# A helical minibinder against glycine cleavage system H protein

The binder covered a patch of glycine cleavage system H protein where strands and their adjoining loops display valines and a tyrosine among acidic side chains, with a helical stretch along one side.

Target sequence: MSDIPGDLKFLKSHEWVRIEDNNRAIVGISDHAQNLLGDLVYVELPNIGDHLDAGTTAAVIESVKAASDIYSPVTGKVIEVNTTLSDKPETINEDPYGEGWIMVIEMQAPEEISDLLSPDDYTKVLESDEH

Starting binder: SLADLPVLSAEELDAMLEDVREHSREIQALFKKNPSPEFKEALLRPWRAQLQSLRNHIIVPEAQ

Modelled complex:
């Protein structure tokens, strides 16, 4: 059974966020999102040091079906990117919640976390989209 | 028109996918050596045409 990880927050656009110590926010896309996109072929990562505003495009992914923007869930600075995705974008298909992470943001406005969906609320989004 | 597209086998689609991915890896390696936006766009243009060709075969229904 594929469960929604309980330690994450979500956007309606299907990004997940793992909030960690030191205002670190790890960002990826959900298992649902990678299923919708299909086989990934290219990831355009942000640059380390880039400033992102919450809700703006941070990365672009391309699949056999479409190109999609990846929105930053929080305002902050990019401090890490998963360079493995430049060589093997399908890592997101294989392990979306683990090795398929995309970027790490150092949050400048941690209060924005209250705007993100809980796992239960994200599950409701998925259920309403299915029927 | 969608009616005129050839039907490709699963093996042929997998081969096209691998070609697109291999081409993407080559472009990414070149970007690391020469990170110019104009150079990046010039390399991506033929790759996007290749990707669009693959997408056209996938959009055609085969299991309908």
């Amino acid at each position: 059974m594929s469960d929604i990880p309980g330690d994450l927050k979500f956007l309606k656009s299907h990004e997940w966020v793992r909030i960690e110590d030191n205002n670190r926010a790890i960002v990826g896309i959900s298992d649902h999102a990678q299923n919708l996109l299909g086989d990934l072929v290219y990831v355009e990562l942000p640059n380390i040091g880039d400033h992102l505003d919450a809700g703006t495009t941070a990365a672009v992914i391309e699949s056999v079906k479409a190109a999609s923007d990846i929105y930053s869930p929080v305002t902050g600075k990019v401090i890490e990117v998963n360079t493995t995705l430049s060589d093997k974008p399908e890592t997101i298909n294989e392990d979306p919640y683990g090795e398929g992470w995309i970027m790490v943001i150092e949050m400048q406005a941690p209060e924005e976390i209250s705007d993100l969906l809980s796992p239960d609320d994200y599950t409701k989004v998925l259920e309403s989209d299915e029927h | 028109s969608l009616a005129d597209l050839p039907v490709l086998s699963a093996e042929e689609l997998d081969a096209m996918l691998e070609d697109v991915r291999e081409h993407s890896r080559e472009i990414q390696a070149l970007f690391k050596k020469n990170p110019s936006p104009e150079f990046k766009e010039a390399l991506l243009r033929p790759w996007r045409a290749q990707l669009q060709s693959l997408r056209n075969h996938i959009i055609v229904p085969e299991a309908q």

Binder helix 1 ran along target residues Asp39 to Val43 and reached Ser86, Asp87 and Glu90. Helix 2 shared the target's Val41 and Tyr42 and extended over Glu62 to Ala66. All structures and binding effects here were computed, not measured, and may be mistaken.

## R21I+R25N

The first variant replaced two helix 1 arginines. Arg21 had hydrogen-bonded to the backbone of target Leu40, leaned on Val41 and formed a salt bridge with Glu90, while Arg25 rested against target Asp87. Engineered into the starting design, the pair greatly loosened predicted binding and was dropped. No reliable pose emerged. Losing positive charge beside an acidic surface probably hurt, though neither swap was isolated here.

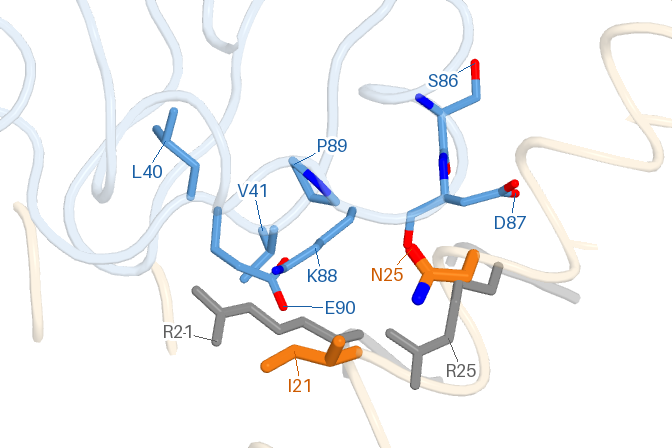
R21I+R25N laid onto the earlier pose near target Leu40, Val41, Asp87 and Glu90, with old side chains gray, new ones orange and target residues blue. In every panel, a dashed line is a polar contact in that particular model; the text counts only contacts that most of the models share.

## L17N

Leu17, in binder helix 1, had lain against target Asp39. With asparagine there, the binder was predicted to bind far more weakly than the start. It could not be placed with confidence, which hinted that this position needed a nonpolar side chain despite its charged neighbor.

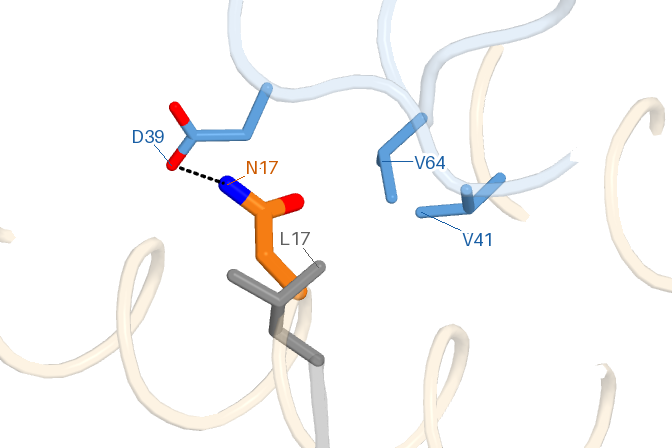
L17N beside target Asp39, Val41 and Val64.

## W47E

In binder helix 2, Trp47 had spanned target Val41, Tyr42 and Glu62. W47E appeared to impair modelled binding severely. The variant had no dependable pose, plausibly because it removed an aromatic face and brought negative charge near target Glu62.

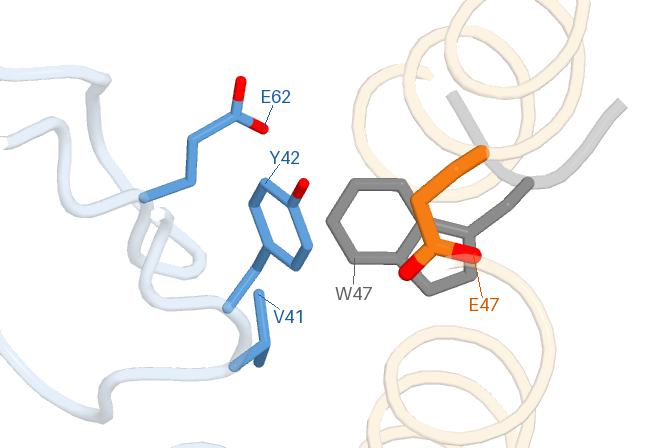
W47E with target Val41, Tyr42 and Glu62.

## W47F

The same tryptophan, lying across target Val41, Tyr42 and Glu62, next became phenylalanine. This amounted to a large upgrade in predicted binding, and the variant became the best design so far. Phe47 kept only the Tyr42 contact. The smaller ring may have let the helices seat more comfortably, although the contacts alone did not explain the gain.

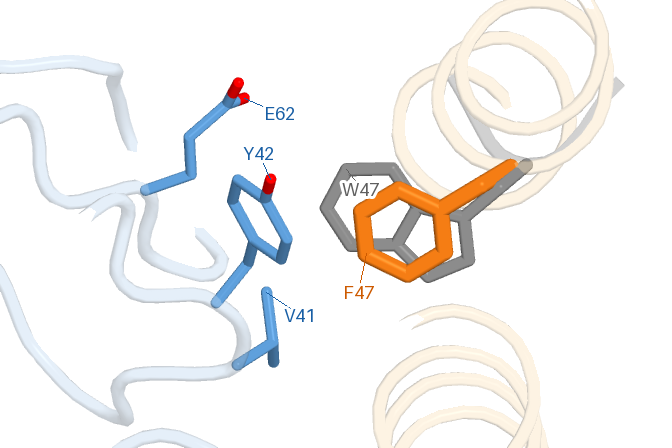
W47F with target Val41, Tyr42 and Glu62.

## L51K

With Phe47 carried forward, lysine replaced helix 2's Leu51, which had sat against target Val41 and Glu62. What came of it was a steep decline in predicted binding. Lys51 still touched Val41, and it paired with Glu62 and hydrogen-bonded to the Ser63 backbone. However, binder Arg55 lost its backbone bonds to target Ser63 and Ala66, along with its packing against Ala66. The lysine seemed to compete with a better-placed neighbor.

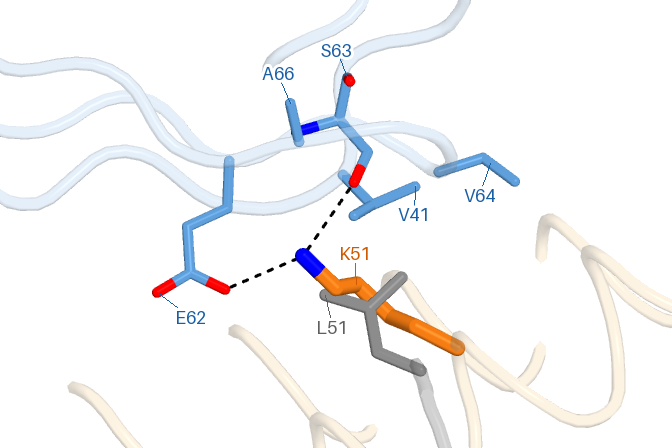
L51K among target Val41, Glu62, Ser63 and Ala66.

## F47M

Binder Phe47, which rested on target Tyr42, became methionine. Against the best design so far, the prediction was far weaker. Met47 still reached Tyr42, and binder Lys40 gained a salt bridge to target Glu44, but binder Leu51 and Arg55 both lost their hold on target Glu62. A flexible chain perhaps braced helix 2 less well than a ring.

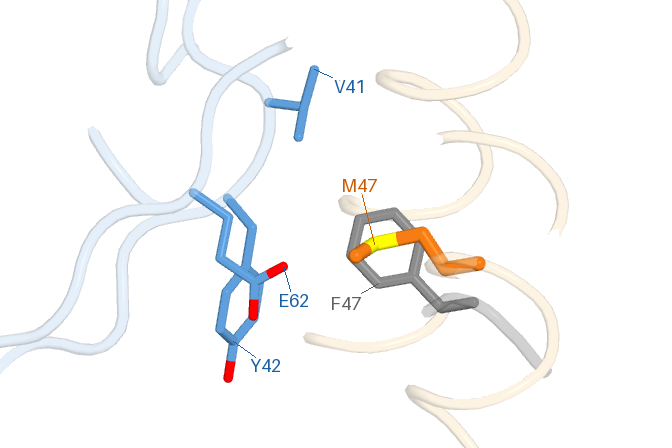
F47M near target Val41, Tyr42 and Glu62.

## I27A

Ile27, in binder helix 1, had only grazed target Tyr42. Cutting it to alanine loosened computed binding. Ala27 made no lasting target contact, and a salt bridge gained between binder Lys40 and target Glu44 did not compensate. The isoleucine may have supported the packing around the tyrosine.

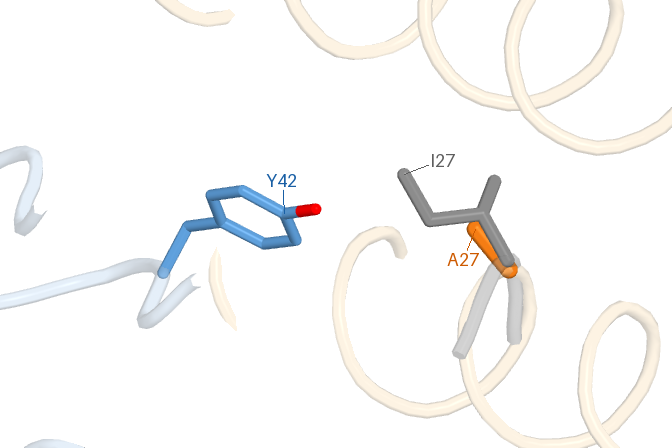
I27A beside target Tyr42.

## L54I

Helix 2's Leu54, in light contact with target Val64, was swapped for its isomer. This binder was expected to bind much more weakly than the best design so far. Ile54 brushed Val64 just as lightly, and binder Arg48 gained a salt bridge to target Glu44, so the contacts left the loss unexplained. Branching next to the backbone may have suited the helix poorly.

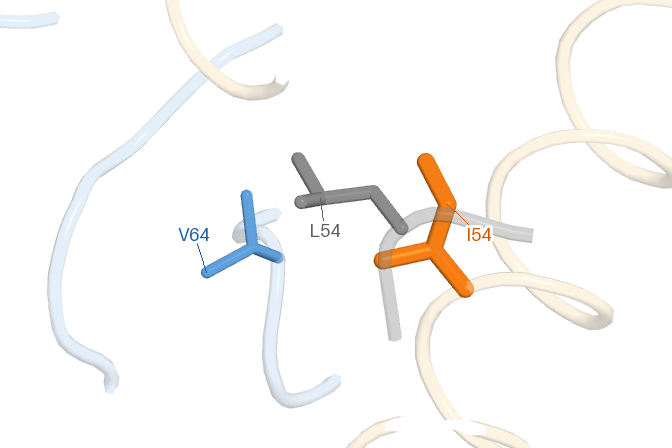
L54I beside target Val64.

## R21M

Here methionine alone replaced binder Arg21, the partner of target Leu40, Val41 and Glu90. The swap appeared to impair predicted binding badly. Met21 lay against target Val41 and Pro89 but made neither the backbone hydrogen bond nor the salt bridge, suggesting that nonpolar packing could not stand in for arginine's charged tip.

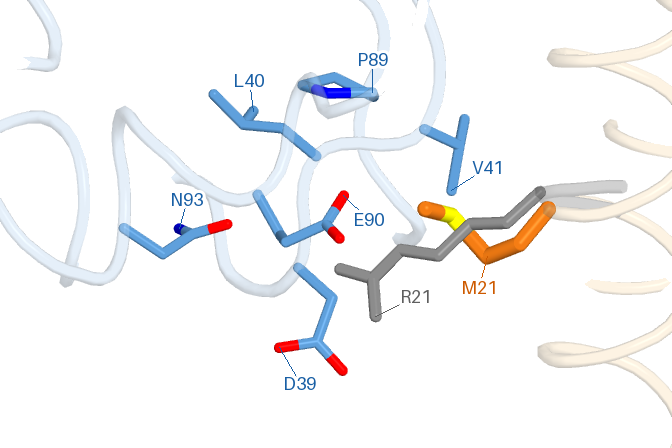
R21M near target Leu40, Val41, Pro89 and Glu90.

## L17M

Binder Leu17, next to target Asp39, became methionine. The result was a major downgrade in modelled binding. Met17 touched target Val64 instead of Asp39. Since asparagine had also fared poorly, leucine's shape probably mattered as well as its hydrophobicity.

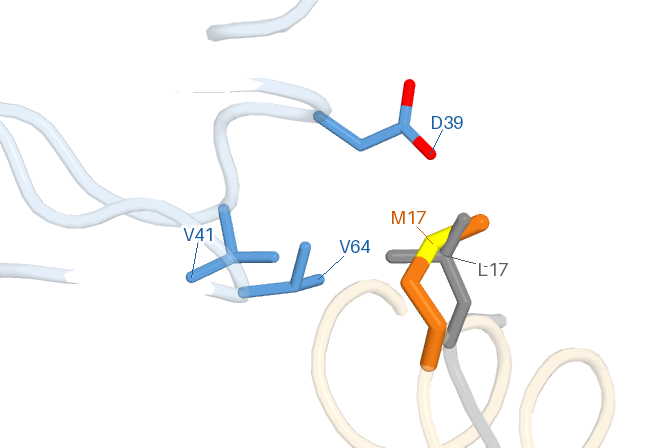
L17M with target Asp39, Val41 and Val64.

## F47A

Alanine at binder position 47 removed the ring that had met target Tyr42. A sharp fall in predicted binding followed. No trustworthy pose remained, presumably because a methyl group left a gap in the middle of the interface.

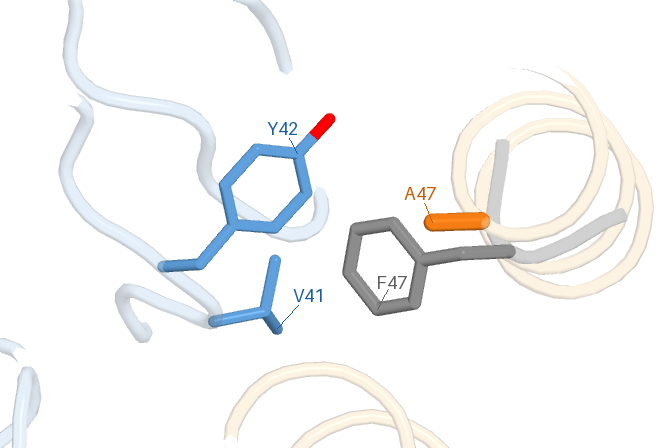
F47A beside target Val41 and Tyr42.

## R21H

Histidine took the place of binder Arg21, which had linked the target's Leu40 backbone, Val41 and Glu90. Compared with the best design so far, computed binding was far weaker. The pose was uncertain. Being shorter and mostly uncharged, histidine probably could not reproduce arginine's polar contacts.

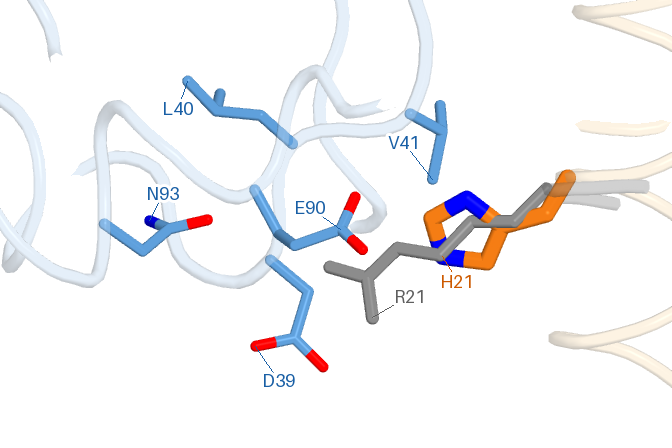
R21H near target Leu40, Val41, Glu90 and Asn93.

## I58V+I59E

Two swaps came together late in binder helix 2, where Ile58 had pressed on target Val64 and Ile59 had no persistent partner. Built into the W47F design, they tightened predicted binding, and both were carried forward. Val58 only skimmed Val64, and Glu59 made no steady target contact. The contacts did not account for the improvement, and neither swap could be credited alone.

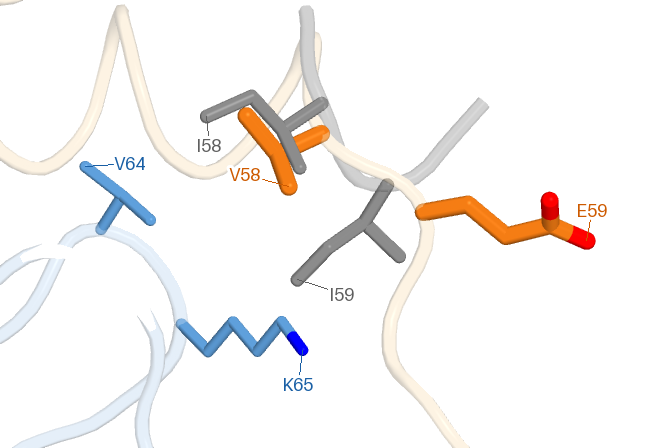
I58V+I59E with target Val64 and Lys65.

## F31M

Phe31 of binder helix 1, which by this stage lay against target Tyr42, became methionine. This variant was predicted to bind more weakly than the best design so far. Met31 scarcely reached the tyrosine, so the likely cost was the loss of packing between aromatic rings.

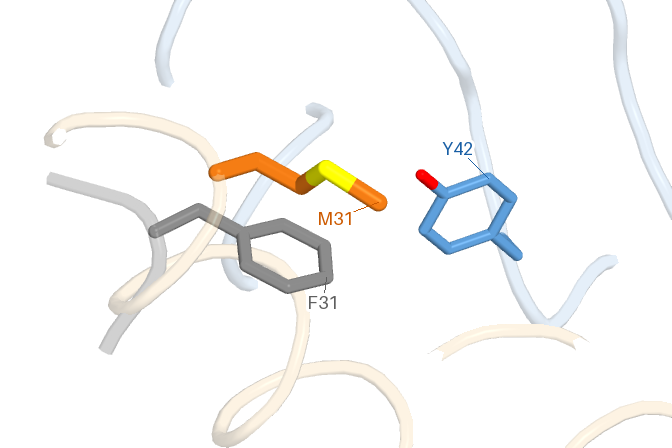
F31M beside target Tyr42.

## I27M

Binder Ile27, at the fringe of target Tyr42, was exchanged for methionine. In the calculations, I27M appeared to impair binding. Met27 made fuller contact with Tyr42, but binder Phe31 lost its own. Taken with the alanine result, this suggested that isoleucine filled the space without crowding out the ring.

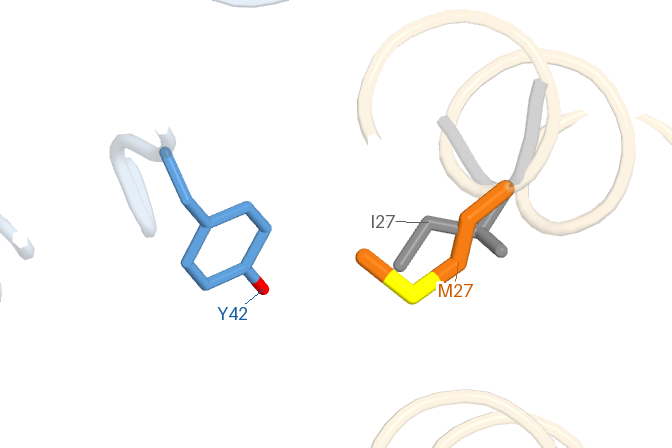
I27M beside target Tyr42.

## P61Y

Tyrosine replaced Pro61, which sat at the end of binder helix 2 without a stable target contact. It proved an upgrade to predicted binding and was kept. Tyr61 found no steady partner either, but binder Val58 settled onto target Val64 and the binder's own Glu62 formed a salt bridge with target Lys65. Meanwhile, binder Arg48 lost its bridge to target Glu62. Removing proline may have let the helix end adopt a more useful shape.

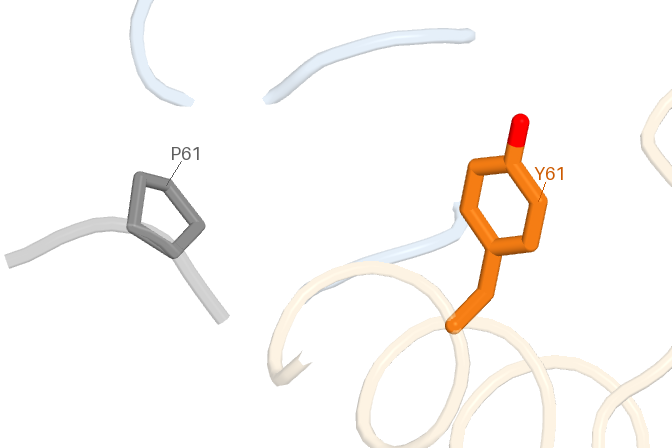
P61Y with the old binder laid onto the new pose and no target residue close enough to draw.

## W47F+I58V+I59E+P61Y

The best design overall carried these four swaps. Its interface was modelled with confidence, and it was predicted to bind far better than the start.

Final binder: SLADLPVLSAEELDAMLEDVREHSREIQALFKKNPSPEFKEALLRPFRAQLQSLRNHVEVYEAQ

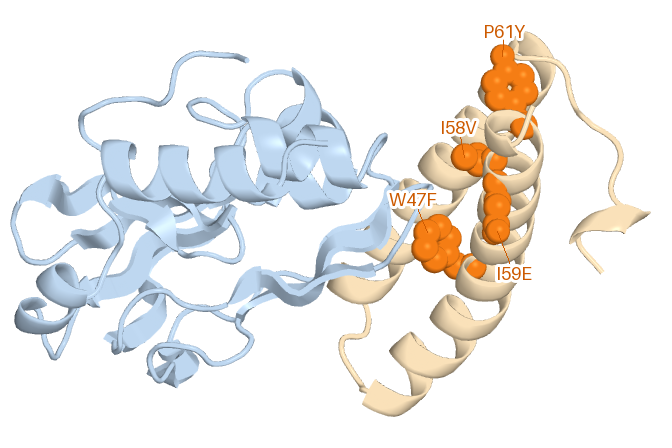
The whole final complex, with the target pale blue, the binder pale orange and the side chains of W47F+I58V+I59E+P61Y as orange spheres.

## What this target wants from a binder

The predictions favored closely fitted nonpolar side chains around target Val41 and Tyr42. Binder position 47 did best with phenylalanine, ahead of bulkier tryptophan and every nonaromatic residue tried. Phe31 and Ile27 were preferred beside the tyrosine, as were leucines at binder positions 17, 51 and 54.

Flanking that core, the favored designs used arginines to engage both an acid and exposed backbone: binder Arg21 with target Glu90 and Leu40, and binder Arg55 with target Glu62, Ser63 and Ala66. Binder Ser24 and Gln28 also bonded to the target backbone, although they, like Arg55, were never swapped. The end of helix 2, near target Val64 and Lys65, had room for change, even at a position with no direct contact.

The predictions argued against replacing binder Arg21, putting a competing lysine beside Arg55, or substituting methionine for well-fitted interface residues. An extra salt bridge was not enough by itself, since several variants gained one and were still predicted to bind more weakly.